Tuning a nanobody against a bacterial DUF3088 protein

The target is a bacterial DUF3088 domain-containing protein, and the binder is a nanobody. Every structure and every shift in binding described here comes from computation, not experiment.

Target sequence: MAAKDRLFVLDIDYADPAFAPRRFYCKDSVTVEGLLALFPERAGHIELVRVPWPRPRAAVVEALGEANQNLPALAFAEGGFANDIEAVLAALHTRHGFPERHP

Starting nanobody: QVQLQESGGGLVQPGGSLRLSCAASGSDFSRALVGWYRQPPGKQREWVATIFGERAFTYADSVKGRFAISRDNAKNTVYLQMNDLKPEDTAVYYCNAVWLGEQSWGQGTQVTVSS

Here is the predicted structure of the unmutated complex.
């Protein structure tokens, strides 16, 4: 019943009309989802939300506001968020004990 | 266990400025994720700002452009510079630190913006 942190990621396989018919993945979204897959006990405290690439990203807008749609993003259970990759990785480490990215 | 103490609150006129401090003892504060939260009278606590590592910041939309969070690791202290204060900024301000899953909260400092 306690609220979990929510990790918003882009769907792995998406199209961008400017580059049709090519398909893409987001490197940063793959990185954080990989951490969740490799550390499932830590990941169990996080709700993973996969988001289609096109804007507006309704689930992200509802949680973080229209100006804050960059992904991946971690929304904290007590309020606040991180939505650049350095901040997201730092928050995963500090809040949930994931290893740090090797410098 | 990190122990946190907020200071710098007080009574201020609308348009004025205050600088809040969150001082840490007990553990190295430089790597903790630190946030400022506030609880207005009769309302639930709401997030204000977060500092990640040395440089990354996020802010609630209601304070963007008016508040600035910063960190001085030599003093084990995080600051919240509050400018252009408004009556709706009146609240008890709390500091929160997170390190390896453990959270610490300060006791709070009162900020009152009276017209």
């Amino acid at each position: 019943m306690a609220a979990k942190d929510r990790l918003f990621v882009l769907d792995i396989d998406y199209a961008d009309p400017a580059f049709a018919p090519r398909r893409f993945y987001c490197k940063d979204s793959v990185t954080v989802e990989g951490l969740l897959a490799l550390f499932p006990e830590r990941a169990g405290h996080i709700e993973l939300v996969r988001v289609p690439w096109p804007r507006p990203r309704a689930a992200v807008v509802e949680a973080l506001g229209e100006a804050n749609q960059n992904l991946p993003a971690l929304a904290f259970a007590e309020g606040g968020f991180a939505n650049d990759i350095e901040a997201v990785l730092a928050a995963l480490h500090t809040r949930h004990g994931f290893p740090e990215r090797h410098p | 266990q990190v122990q946190l103490q907020e200071s710098g609150g007080g009574l201020v006129q609308p348009g004025g400025s205050l600088r809040l401090s969150c001082a840490a003892s007990g553990s190295d504060f430089s790597r903790a994720l630190v946030g400022w939260y506030r609880q207005p009278p009769g309302k639930q606590r709401e997030w204000v700002a977060t500092i990640f590592g040395e440089r990354a910041f996020t802010y609630a939309d209601s304070v963007k452009g008016r508040f600035a969070i910063s960190r001085d690791n030599a003093k084990n202290t995080v600051y919240l510079q509050m400018n252009d204060l408004k009556p709706e900024d009146t609240a008890v301000y709390y500091c929160n630190a997170v390190w390896l899953g453990e959270q610490s909260w300060g006791q709070g400092t009162q900020v009152t913006v009276s017209s």

Residues are numbered sequentially along each chain, not by an antibody scheme. In the starting model, framework residues Y37 and W47 cover target residues E78 to F81, which lie mostly in a strand. In CDR2, T58 meets target F81, and F52 rests on target F76, A82 and A87. In CDR1, L33 lies between target F76 and a helix, while R31 forms a salt bridge with target E100. CDR3 runs past the target's helical T94 and R95, and its Q103 hydrogen-bonds to target E78. Each variant is made from the parent sequence, the best design so far, and compared with it.

1. L33->E/A56->V changes a CDR1 leucine lying against target F76, A91, T94 and R95, and a CDR2 alanine that grazes target A87. Predicted affinity is much higher, and both mutations enter the parent sequence. E33 forms a salt bridge with target R95 and a hydrogen bond to T94, despite the like charge of target E78 nearby. V56 settles against target A87, and binder D61 gains a hydrogen bond to target N68. Charge pairing and fuller packing may both help, but their shares cannot be separated.

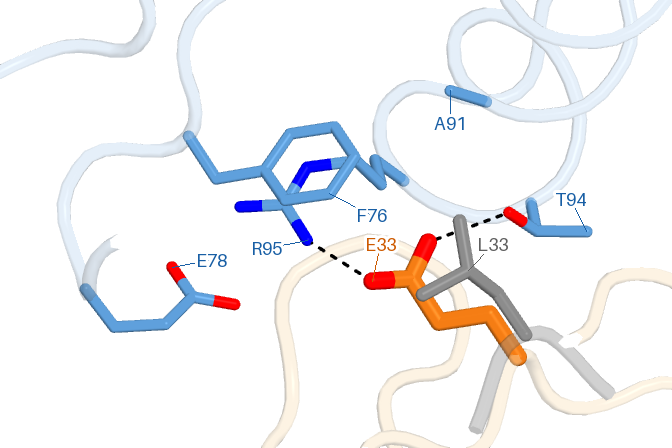
L33->E, with the old side chain in gray, the new one in orange and target F76, E78, A91, T94 and R95 in blue. Throughout, dashed lines are the polar contacts of just the one model drawn; the description keeps to bonds found in a majority of the models.

2. F52->A/L100->V alters the ring now touching target F76, A90 and A91, and a CDR3 leucine whose backbone bonds to that of target T94. The pair is predicted to be severely damaging. The model finds no reliable placement for this variant, so new contacts cannot be read. Removing the ring plausibly leaves a hydrophobic gap, though either mutation could be responsible.

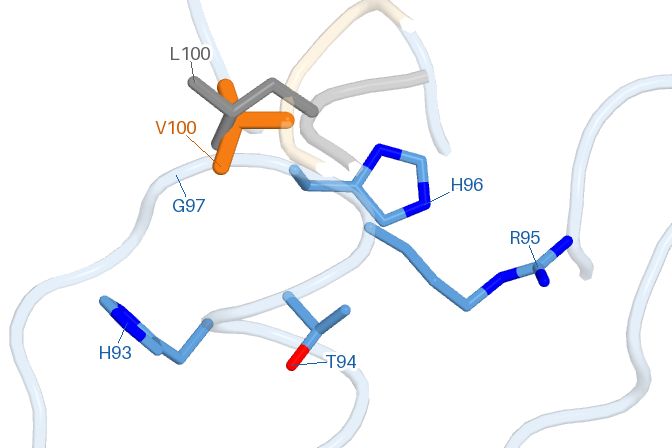
L100->V beside target H93, T94, R95, H96 and G97.

3. V98->Y/Q103->N replaces the CDR3 valine resting on target R95 and the glutamine bonded to target E78. Predicted affinity falls sharply. Y98 contacts both of those residues and hydrogen-bonds to E78, which the shorter N103 hardly reaches. The tyrosine may be too bulky, or its bond a poor substitute for the glutamine's.

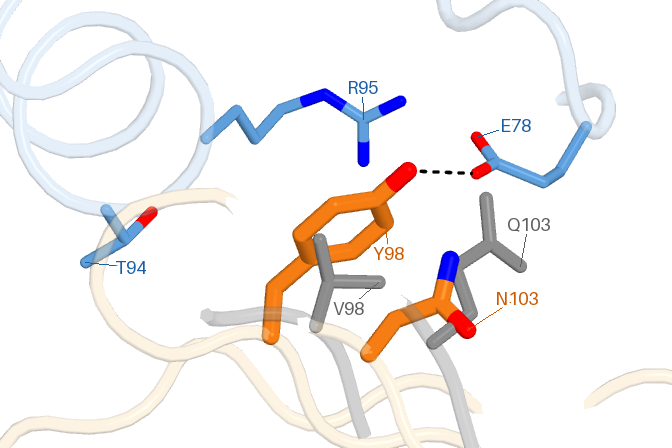
V98->Y/Q103->N with target E78, T94 and R95.

4. G101->W puts a large ring on a CDR3 glycine that shares a backbone hydrogen bond with target R95. The mutation is predicted to be tolerated, with little change, and the parent sequence keeps glycine. W101 preserves that bond, leans on target H45 and H96, and hydrogen-bonds to H96. There appears to be room here, but extra contacts need not raise predicted affinity.

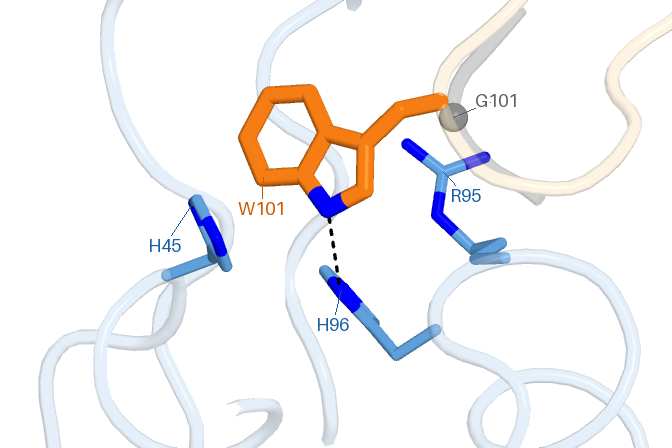
G101->W with target H45, R95 and H96.

5. W99->R exchanges the CDR3 tryptophan that lies against target T94. This variant has far lower predicted affinity. R99 only brushes T94, and binder E33 loses its hydrogen bond to the same threonine. A flexible, charged side chain probably cannot replace the broad ring covering this part of the helix.

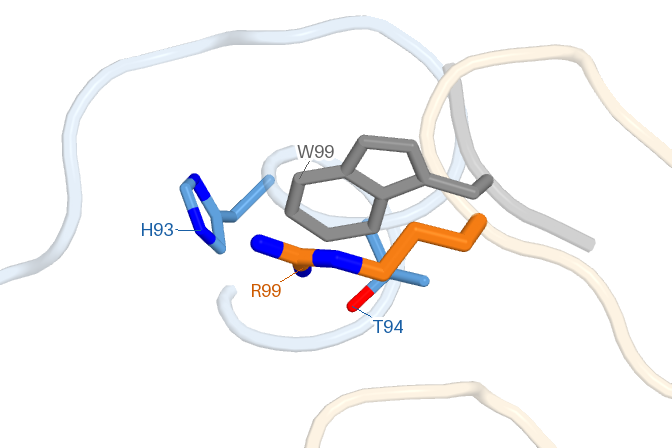
W99->R near target H93 and T94.

6. L100->Y changes only the leucine that pairs through its backbone with target T94. The effect is predicted to be strongly damaging. The backbone bond survives, but neighboring binder W99 no longer rests on T94, suggesting that the larger side chain disturbs how the loop sits.

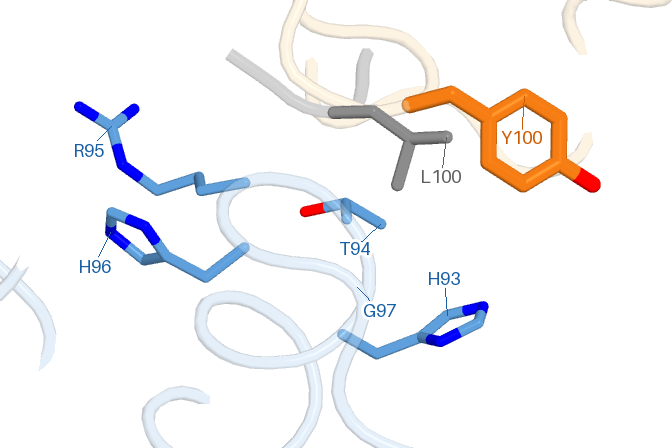
L100->Y alongside target residues H93 to G97.

7. L100->F gives the same position, backbone-bonded to target T94, a ring without a hydroxyl. Predicted affinity is again much lower. F100 keeps the bond and adds contact with target H93, so the contacts do not explain the loss. Taken with the tyrosine result, it suggests that aromatic rings suit this position poorly.

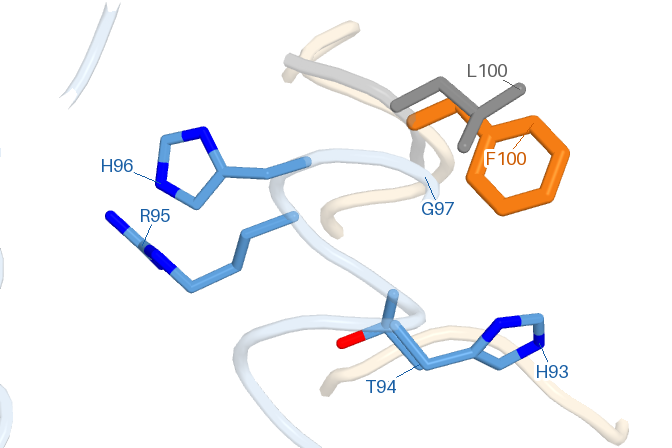
L100->F alongside target residues H93 to G97.

8. F52->L puts a branched side chain in place of the CDR2 ring on target F76, A90 and A91. Predicted affinity is lower. L52 touches target A87, A90 and A91 but misses F76, which binder T50 now contacts. Hydrogen bonds from binder E33 to target T94 and from binder Q103 to target E78 disappear. Leucine seems less able to span the space between helix and strand.

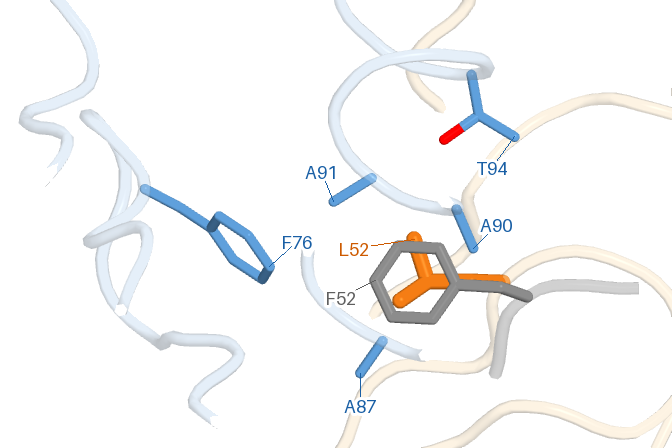
F52->L among target F76, A87, A90, A91 and T94.

9. G101->P replaces the glycine whose backbone pairs with target R95. The change is predicted to be highly damaging. P101 makes no lasting target contact, binder W99 and L100 lose their interactions with target T94, and binder Q103 loses its bond to target E78. Since tryptophan is tolerated here, the likely cause is proline's constrained backbone and missing amide hydrogen, not its size.

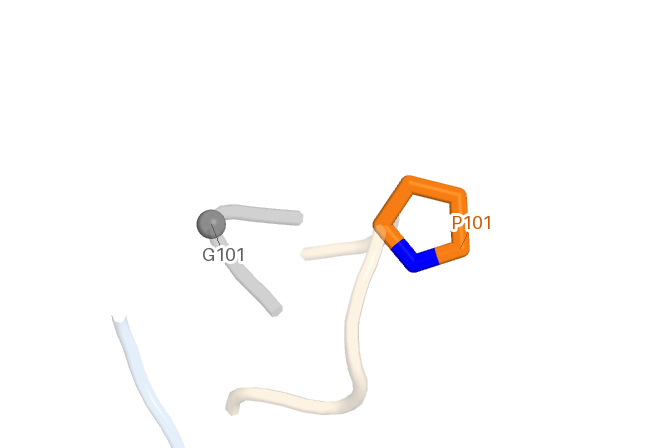
G101->P, with the old binder superimposed on the new pose and no target residue near enough to draw.

10. G53->S adds a small polar side chain at a CDR2 position with no consistent target contact. Predicted affinity is higher, and S53 joins the parent sequence. The serine makes no consistent contact either, although binder T50 now meets target F76. The contacts offer little explanation, but serine may steady the loop by being less flexible than glycine.

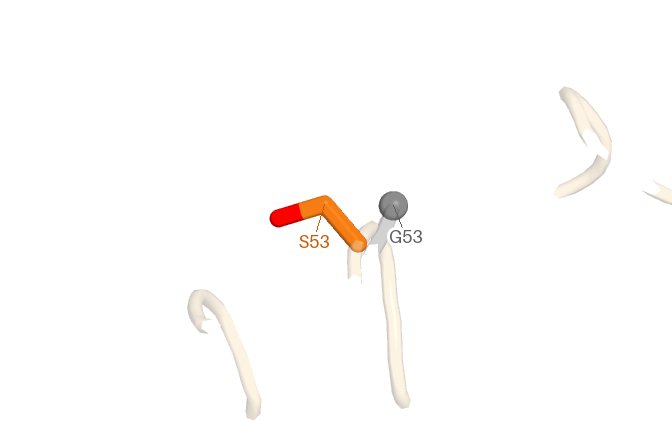
G53->S, with no target residue within drawing range.

11. F52->L is now made next to S53, with the original ring still on target F76, A90 and A91. Once more it is predicted to be damaging. L52 trades target F76 for A87, and binder E33 again loses its hydrogen bond to target T94. The same result in two backgrounds supports a preference for the larger aromatic side chain.

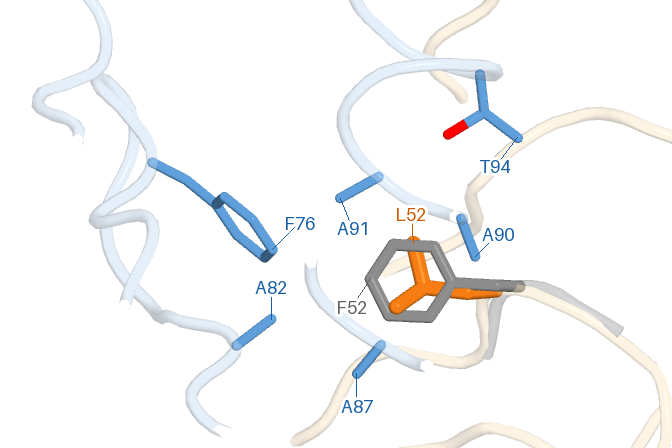
F52->L with target F76, A82, A87, A90, A91 and T94.

12. E33->W/W99->V changes the glutamate bonded to target T94 and R95, along with the tryptophan covering T94. Predicted affinity is far lower, and no dependable bound arrangement emerges. Giving up both the charge pair and the ring at 99 probably undermines the hold on the helix, though this variant cannot apportion the loss.

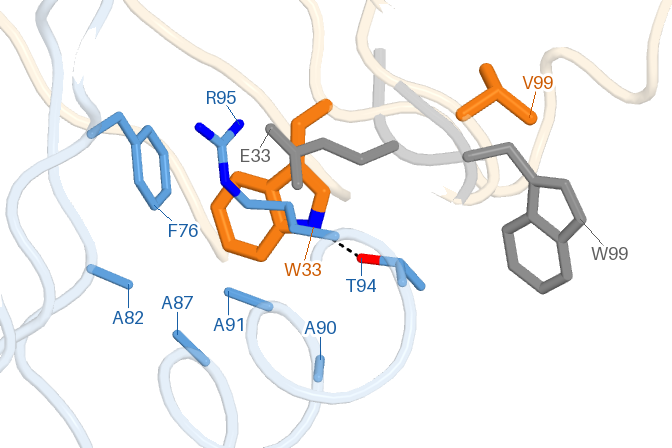
E33->W/W99->V with target residues including F76, A91, T94 and R95.

13. F52->S/L100->S places serines at the ring touching target F76, A90 and A91 and at the leucine backbone-bonded to target T94. Together they are predicted to be very damaging. The model cannot position the nanobody with confidence. As in the second variant, shrinking both side chains likely removes needed hydrophobic surface.

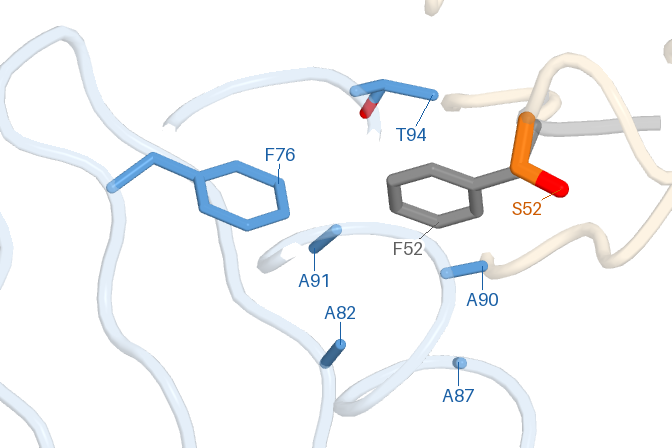
F52->S, with the variant overlaid on the earlier design's pose, near target F76, A82, A87, A90, A91 and T94.

14. E33->P alters only the glutamate that hydrogen-bonds to target T94 and pairs with R95. The result is lower predicted affinity. P33 still touches T94 but makes neither bond, and binder F52 shifts from target A90 and A91 to A82 and A87. This fits a useful role for the carboxylate, although proline may also reshape CDR1.

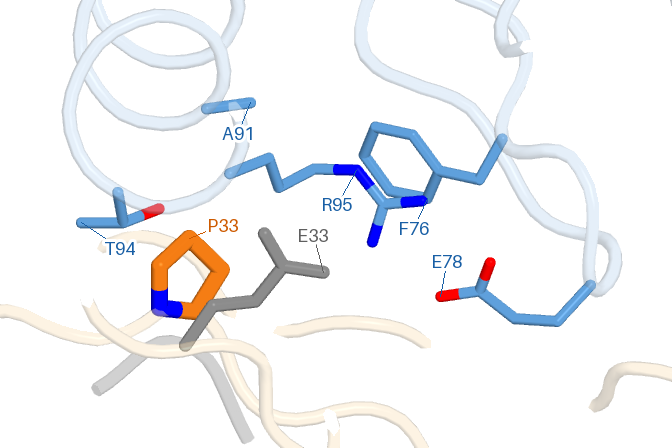
E33->P with target F76, E78, A91, T94 and R95.

15. T58->I replaces a CDR2 threonine that hydrogen-bonds to the backbone of target F81. The mutation is predicted to be advantageous and is carried into the parent sequence. I58 gives up the bond and nestles against target F76 and A82, while binder T50 and F52 lose contact with F76. On this nonpolar patch, hydrophobic packing appears to be worth more than the hydrogen bond.

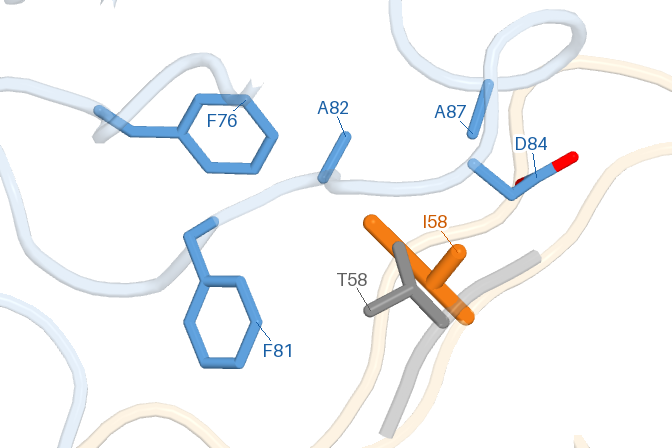
T58->I with target F76, F81, A82, D84 and A87.

16. V56->N swaps the CDR2 valine lying on target E86 and A87 for a polar residue. Predicted affinity is essentially unchanged, so valine stays. N56 touches E86 and hydrogen-bonds to its backbone, which perhaps offsets the lost contact with A87.

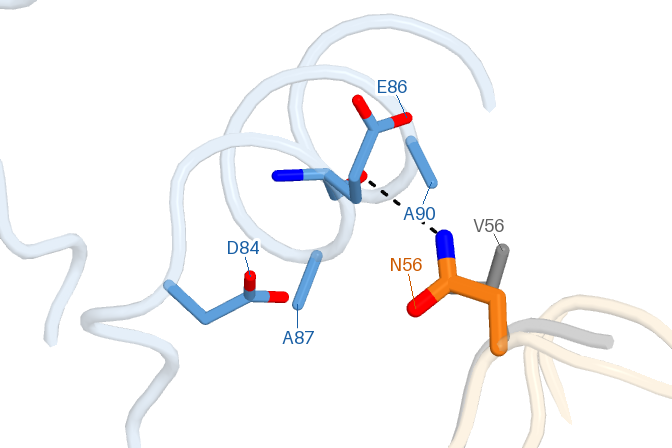
V56->N near target D84, E86, A87 and A90.

The best design overall carries L33->E/G53->S/A56->V/T58->I. Its predicted affinity is far higher than that of the starting nanobody, and its interface is modelled with confidence.

Final nanobody: QVQLQESGGGLVQPGGSLRLSCAASGSDFSRAEVGWYRQPPGKQREWVATIFSERVFIYADSVKGRFAISRDNAKNTVYLQMNDLKPEDTAVYYCNAVWLGEQSWGQGTQVTVSS

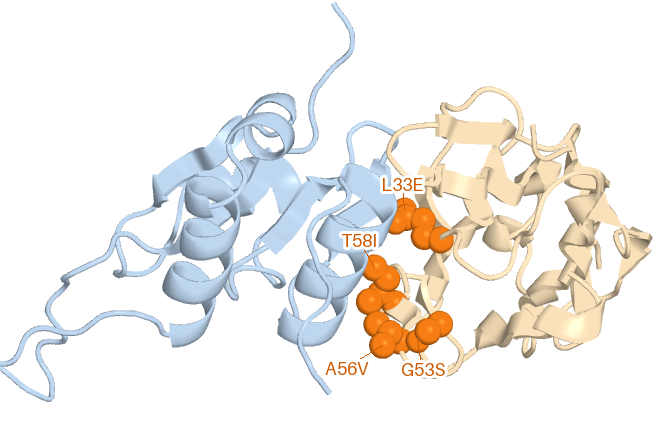
The whole final complex, with the target in pale blue, the binder in pale orange and side chains that differ from the start as orange spheres.

The predictions favor a binder that holds both the target's helix and its neighboring strands. At the helix, they favor glutamate at binder position 33 facing target T94 and R95, tryptophan at 99 over T94, and phenylalanine at 52 on target A90 and A91. At the strands, they favor a nonpolar isoleucine at binder position 58 against target F76 and A82. Framework Y37 and W47 cover the adjacent surface, although no variant tests them. Serine is preferred to glycine at binder position 53, while 56 accepts valine or asparagine and 101 accepts glycine or tryptophan.

The binder changes that the predictions disfavor are a smaller side chain at 52, arginine at 99, tyrosine or phenylalanine in place of L100, proline at 33 or 101, and the combination V98->Y/Q103->N. They favor a CDR3 that keeps its backbone paired with target T94 and R95, and they show no benefit from the bulkier residues tried along that loop.